# Fitting a helical minibinder to V-type ATP synthase subunit F

A surface that mixes greasy side chains with exposed backbone poses two chemical problems at once. A binder has to shield the nonpolar groups from water, yet any amide or carbonyl it buries needs a new hydrogen-bond partner. The site considered here, on subunit F of a V-type ATP synthase from Eubacteriales, is such a surface, assembled from helices, strands and loops.

Target sequence: MYKMAVVGDRESILIFKAFGADIFAVDEGETLQNKKLINRLASDGYALILVTEQVAKHLSDVLEHFSRDLLPAISIIPSVEGSFGLAEMMLKKNVERAVGMNIL

Starting minibinder, 75 residues: SYEEALKRATEALLKAAAEIYQKVRAHGGSLSLALAVRISVYERILKALADFRSGEARRLKAQLREDVREWRRQM

All structures and effects described here come from computation, and none from experiment. Each variant makes one swap in the baseline, meaning the best design so far, and is compared with it.

## 1. K23E

K23E is predicted to impair binding severely. Lys23, on the binder's first helix, hydrogen bonds to the backbone of target Phe66, Asp69 and Pro72 and lies against Ser67 and Ala73. Glutamate keeps no stable contact, and binder Val37 also loses its hold on target Tyr2 and Leu48. An ammonium group can donate hydrogen bonds to a cluster of carbonyls, whereas a carboxylate cannot and is probably repelled. Lys23 stays.

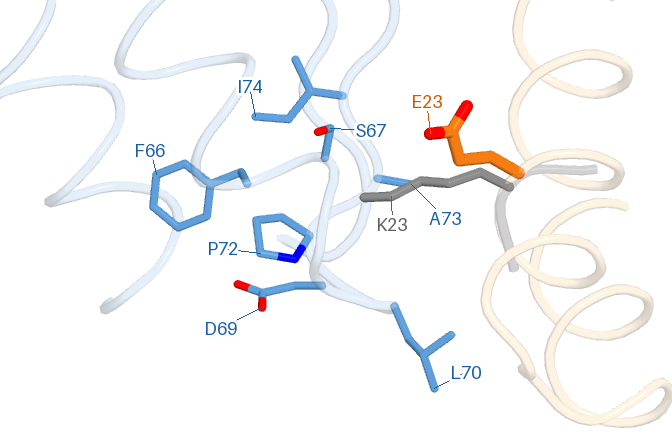
K23E, with the old side chain in gray, the new one in orange and target residues in blue, including Phe66, Ser67, Asp69, Pro72 and Ala73. Throughout, dashed lines are the polar contacts of just the one model drawn; the description keeps to bonds found in a majority of the models.

## 2. Y2S

The Y2S swap is predicted to be harmful. The binder's Tyr2, near the start of the first helix, rests on target Ile15 and Val95, and serine holds on to neither. Losing the ring presumably uncovers these aliphatic side chains, so the tyrosine is kept.

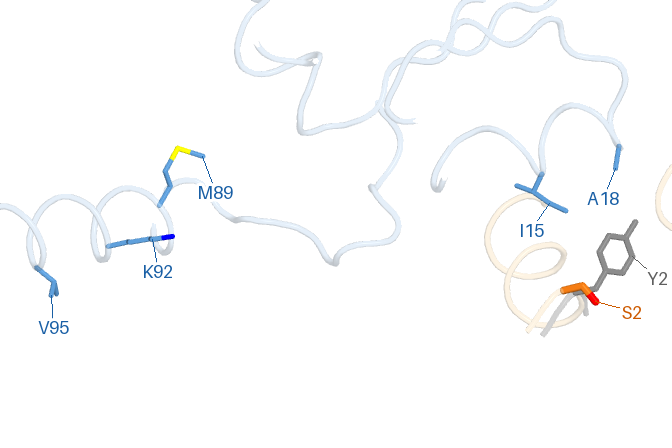
Y2S on the binder, shown with target Ile15, Ala18, Met89, Lys92 and Val95.

## 3. A36Y

A large loss of binding is predicted for A36Y. In the baseline, Ala36 on the binder's second helix sets its methyl group against target Tyr2. The variant cannot be placed on the target with confidence, so its contacts are unknown. A plausible reading is that a rigid ring does not fit where the chains approach so closely.

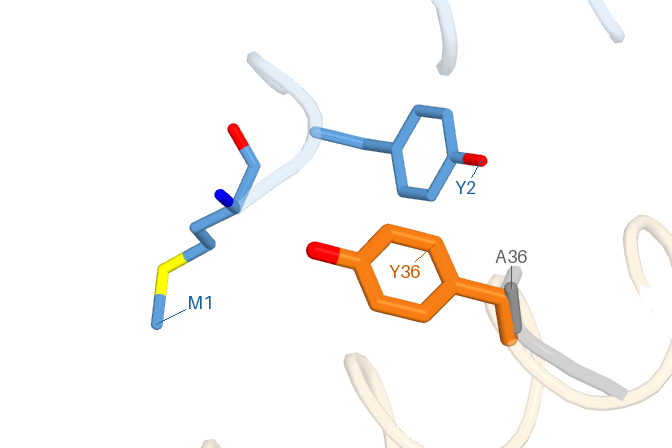
A36Y laid onto the earlier design's pose, beside target Met1 and Tyr2.

## 4. I45W

I45W is predicted to impair binding. Ile45, on the second helix, contacts target Phe19. Tryptophan does too, but the binder shifts: its Ala12 gains target Phe16 while its Leu6 loses target Ile15. The indole seems to be accommodated only by moving away from a better overall fit, and the swap is dropped.

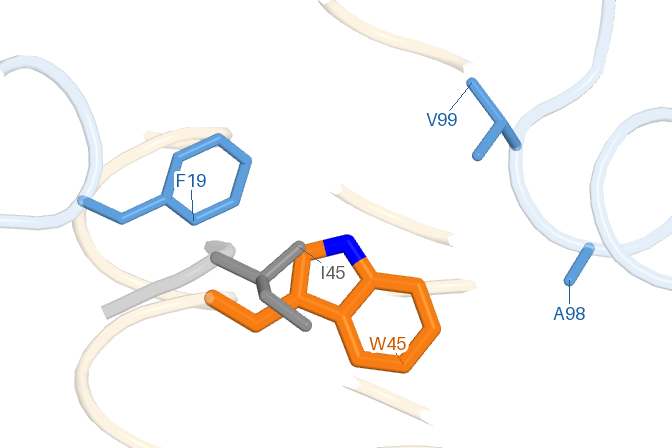
I45W with target Phe19, Ala98 and Val99, the old binder laid onto the new pose.

## 5. S1N

Predicted binding is essentially unchanged by S1N. Neither serine nor asparagine makes a lasting target contact from the binder's N-terminus, so this probably just exchanges one solvated polar group for another. The baseline stands.

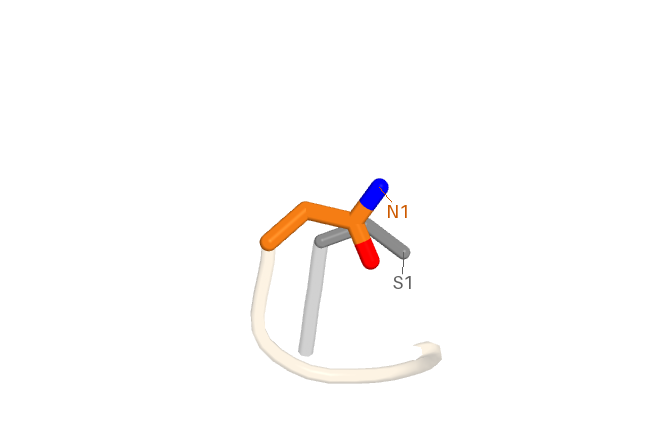
S1N, with the old binder laid onto the new pose and no target residue near enough to draw.

## 6. E3D

E3D is predicted to be harmless, though it brings no gain. This first-helix position has no persistent contact with the target as either glutamate or aspartate. The swap keeps the charge and removes a methylene that the interface apparently does not use. Glu3 remains.

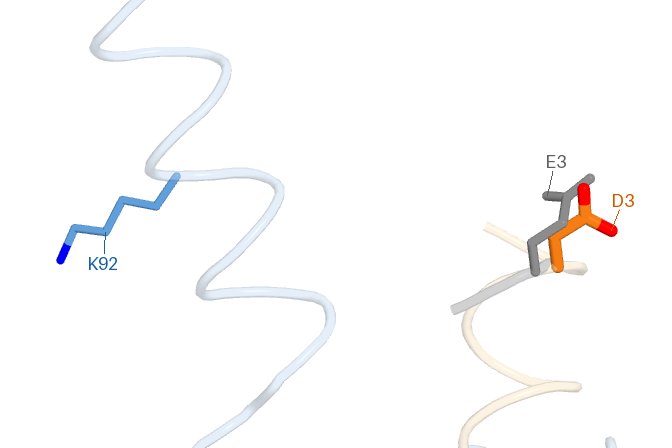
E3D on the binder, shown with target Lys92.

## 7. A36W

With A36W, binding is predicted to suffer badly. Alanine sits against target Tyr2, whereas the tryptophan variant has no reliable modelled placement. Two large aromatics now give the same result, which supports the inference that this baseline has no room for a ring at position 36.

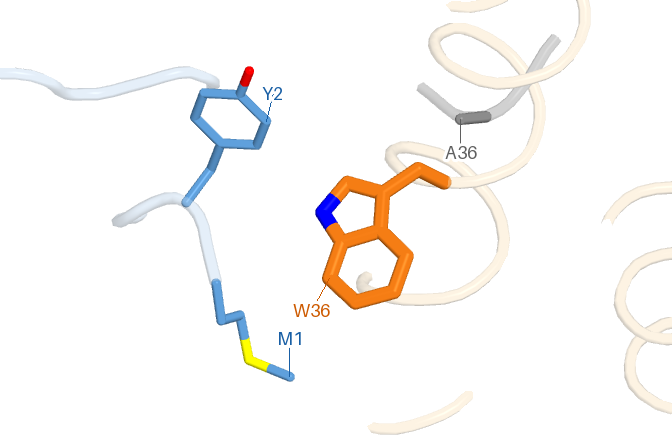
A36W on the binder, next to target Met1 and Tyr2.

## 8. V37L

V37L is predicted to improve binding. Valine on the second helix already touches target Tyr2 and Leu48; leucine keeps both and adds Leu71. Its branch lies one carbon farther from the backbone, which likely lets it cover more of this hydrophobic patch, and its greater helix propensity may also help. V37L enters the baseline.

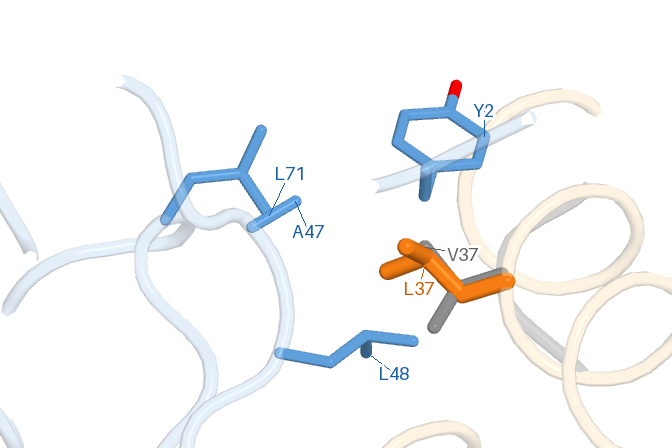
V37L among target Tyr2, Ala47, Leu48 and Leu71.

## 9. L6V

The prediction for L6V is neutral. Leu6, on the first helix, lies against target Ile15 and Phe19, which the shorter valine only grazes. Binder Arg44 also loses its hydrogen bond to the backbone of target Gly20. These losses do not explain the unchanged outcome, unless the contacts contribute little. Leu6 is retained.

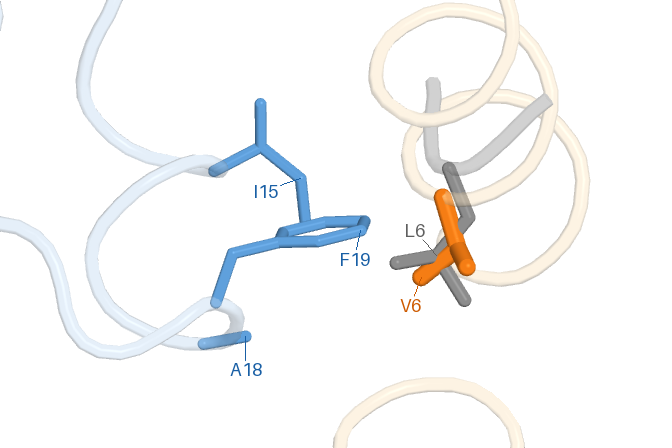
L6V with target Ile15, Ala18 and Phe19.

## 10. L13A

L13A is predicted to leave binding about where it is. From the first helix, Leu13 reaches target Met4, Phe16 and Phe19. Alanine keeps only Phe19, while binder Ala48 picks up target Ala18. A small adjustment in packing may offset the missing carbons, a reminder that a well-connected residue need not be indispensable. The baseline keeps leucine.

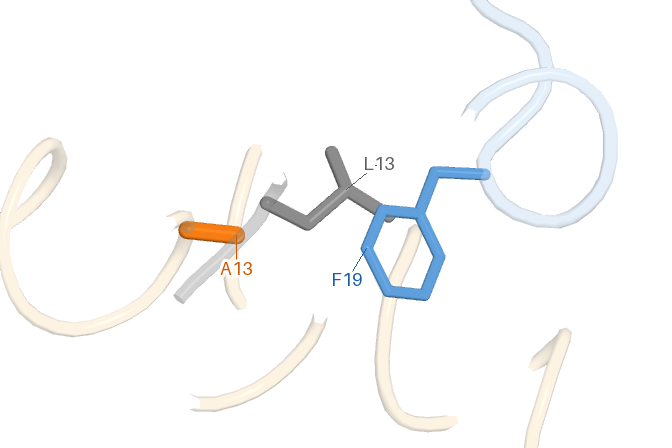
L13A beside target Phe19, with the old binder laid onto the new pose.

## 11. S40I

S40I is predicted to be very harmful. Both side chains meet target Tyr2 from the second helix, but with isoleucine the binder moves. Its Ala36 loses target Tyr2, its Leu37 loses target Leu48, and its Arg44 loses a hydrogen bond to the backbone of target Phe19. The added bulk appears to disturb the seating of neighbouring helical turns, so serine stays.

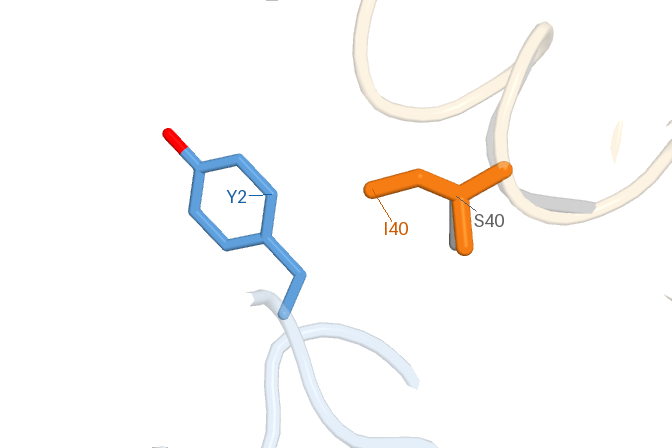
S40I against target Tyr2, with the old binder laid onto the new pose.

## 12. A12I

The A12I swap is predicted to be helpful. Ala12, on the first helix, touches only target Ile77, whereas isoleucine spans Phe16, Ile77 and Pro78. There seems to be spare room here, lined with nonpolar groups that a larger hydrophobic side chain can bury. The baseline becomes A12I/V37L.

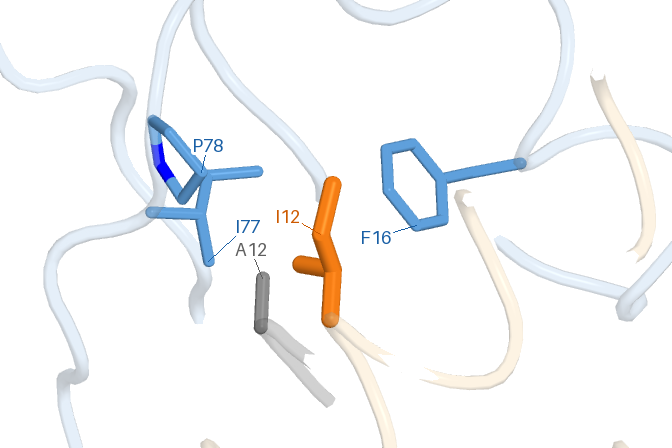
A12I with target Phe16, Ile77 and Pro78.

## 13. I45K

For I45K, the prediction is sharply impaired binding. Lysine still lies on target Phe19, as isoleucine does, and binder His27 even gains contacts with target Ser67 and Arg68, so contacts alone do not account for the drop. A likely cost is partly desolvating a charge beside the phenyl ring. Together with I45W, this suggests that the position prefers a nonpolar residue of moderate size. Ile45 is kept.

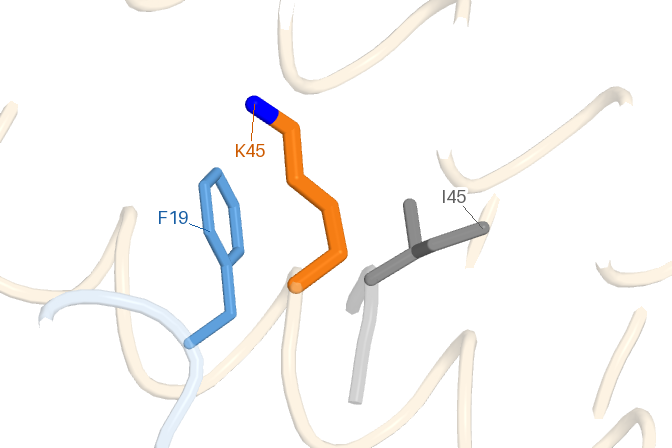
I45K on the binder, beside target Phe19.

## 14. R44Y

Binding is predicted to improve with R44Y. Arg44, on the second helix, hydrogen bonds to the backbone of target Tyr2, Phe19 and Gly20 and leans on Met4 and Phe19. Tyrosine instead nestles against target Met1, Met4 and Gly20 and hydrogen bonds to the backbone of Tyr2 and Met4.

The neighbours adjust too. Binder Ser40 gains a contact with target Met1 and a hydrogen bond to the backbone of target Tyr2, binder Val41 meets target Leu48, and binder Ala36 draws away from target Tyr2. A phenol may suit this spot because its ring covers nonpolar surface while its hydroxyl can both donate and accept hydrogen bonds. The baseline is now A12I/V37L/R44Y.

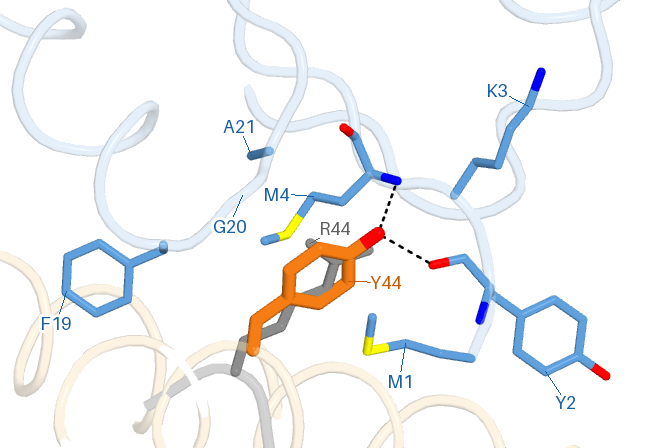
R44Y among target residues including Met1, Tyr2, Met4, Phe19 and Gly20.

## 15. A36K

A36K is predicted to be harmless. In this baseline Ala36 only brushes target Tyr2, and lysine does the same. Its flexible chain may escape toward solvent as the aromatic rings could not, or R44Y may have eased the crowding. Both side chain and background differ from the earlier tests, so the explanations cannot be separated. With nothing gained, alanine remains.

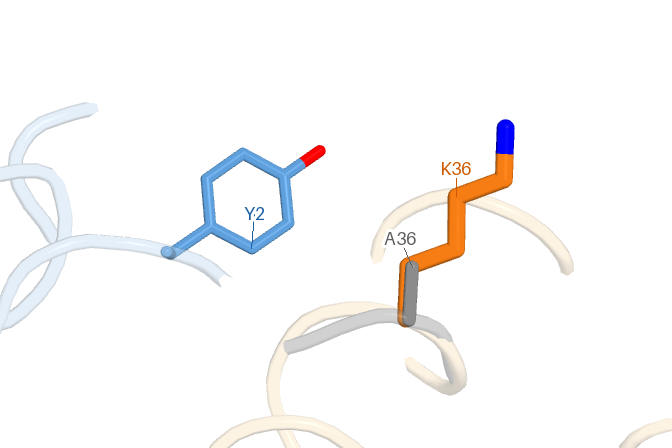
A36K on the binder, near target Tyr2.

## 16. I12M

No appreciable change in binding is predicted for I12M. Of isoleucine's target partners, Phe16, Ile77 and Pro78, methionine retains only Pro78, while binder Val41 gains target Met4. The advantage over alanine may therefore come from nonpolar reach more than from one exact shape, although the new contact elsewhere could be compensating. Ile12 stays.

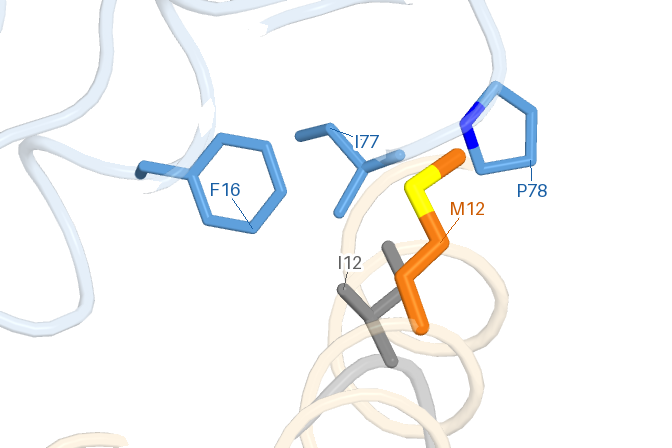
I12M with target Phe16, Ile77 and Pro78.

## 17. S40T

S40T is predicted to be neither helpful nor harmful. Serine touches target Met1 and Tyr2 and hydrogen bonds to the latter's backbone. Threonine keeps both packing contacts and adds target Leu48 but gives up the hydrogen bond, apparently an even trade. It is smaller and more polar than isoleucine, which may explain its better tolerance, though the baseline has also changed since S40I. The swap is not carried forward.

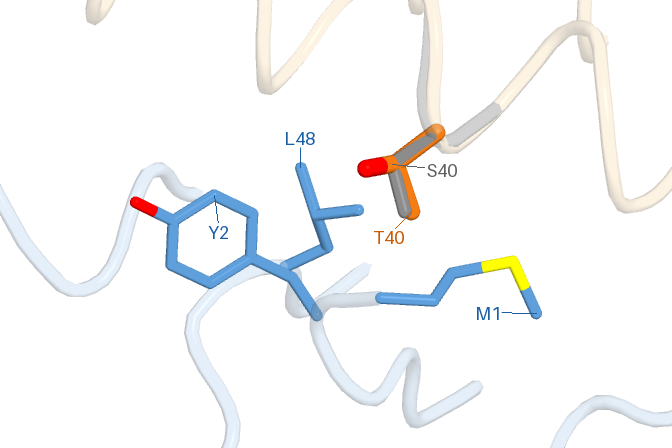
S40T with target Met1, Tyr2 and Leu48, the old binder laid onto the new pose.

## The resulting design and what the target wants

The best design is A12I/V37L/R44Y. It is predicted to bind far better than the starting design, and its interface is modelled with confidence.

Final sequence: SYEEALKRATEILLKAAAEIYQKVRAHGGSLSLALALRISVYEYILKALADFRSGEARRLKAQLREDVREWRRQM

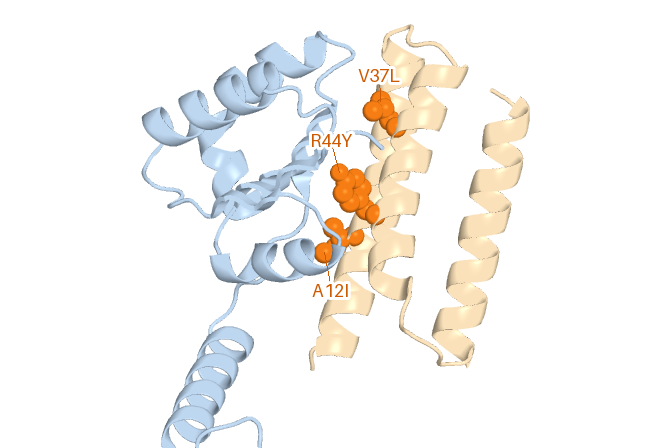
The whole final complex, with the target in pale blue, the binder in pale orange and the side chains changed by A12I/V37L/R44Y as orange spheres.

The predictions favor nonpolar side chains sized to each part of the site. Binder position 12 does better with isoleucine or methionine reaching target Pro78, and position 37 with leucine spanning target Tyr2, Leu48 and Leu71. The binder's Tyr2 is worth keeping over target Ile15, as is Ile45 against target Phe19. Binder positions 6 and 13 each tolerate a smaller residue, and positions 1 and 3 accept conservative polar swaps.

Where the target presents backbone, the predictions favor matching hydrogen-bond partners. Binder Tyr44 combines these bonds with packing at the target's N-terminus, supported by a small hydroxyl residue at position 40. Binder Glu19 and His27 bond to target Ser75 and the backbone of Ser67, respectively, though no variant tests them. Lysine is strongly preferred to glutamate at position 23 in the starting design, but its contacts are not among the stable ones in the final model.

The changes to avoid, on these predictions, are an acid at binder position 23, a large aromatic at 36, isoleucine-like bulk at 40, a lysine or an oversized ring at 45, and trimming the tyrosine at 2 to serine. Added size is favored where it reaches new target surface while leaving the binder seated.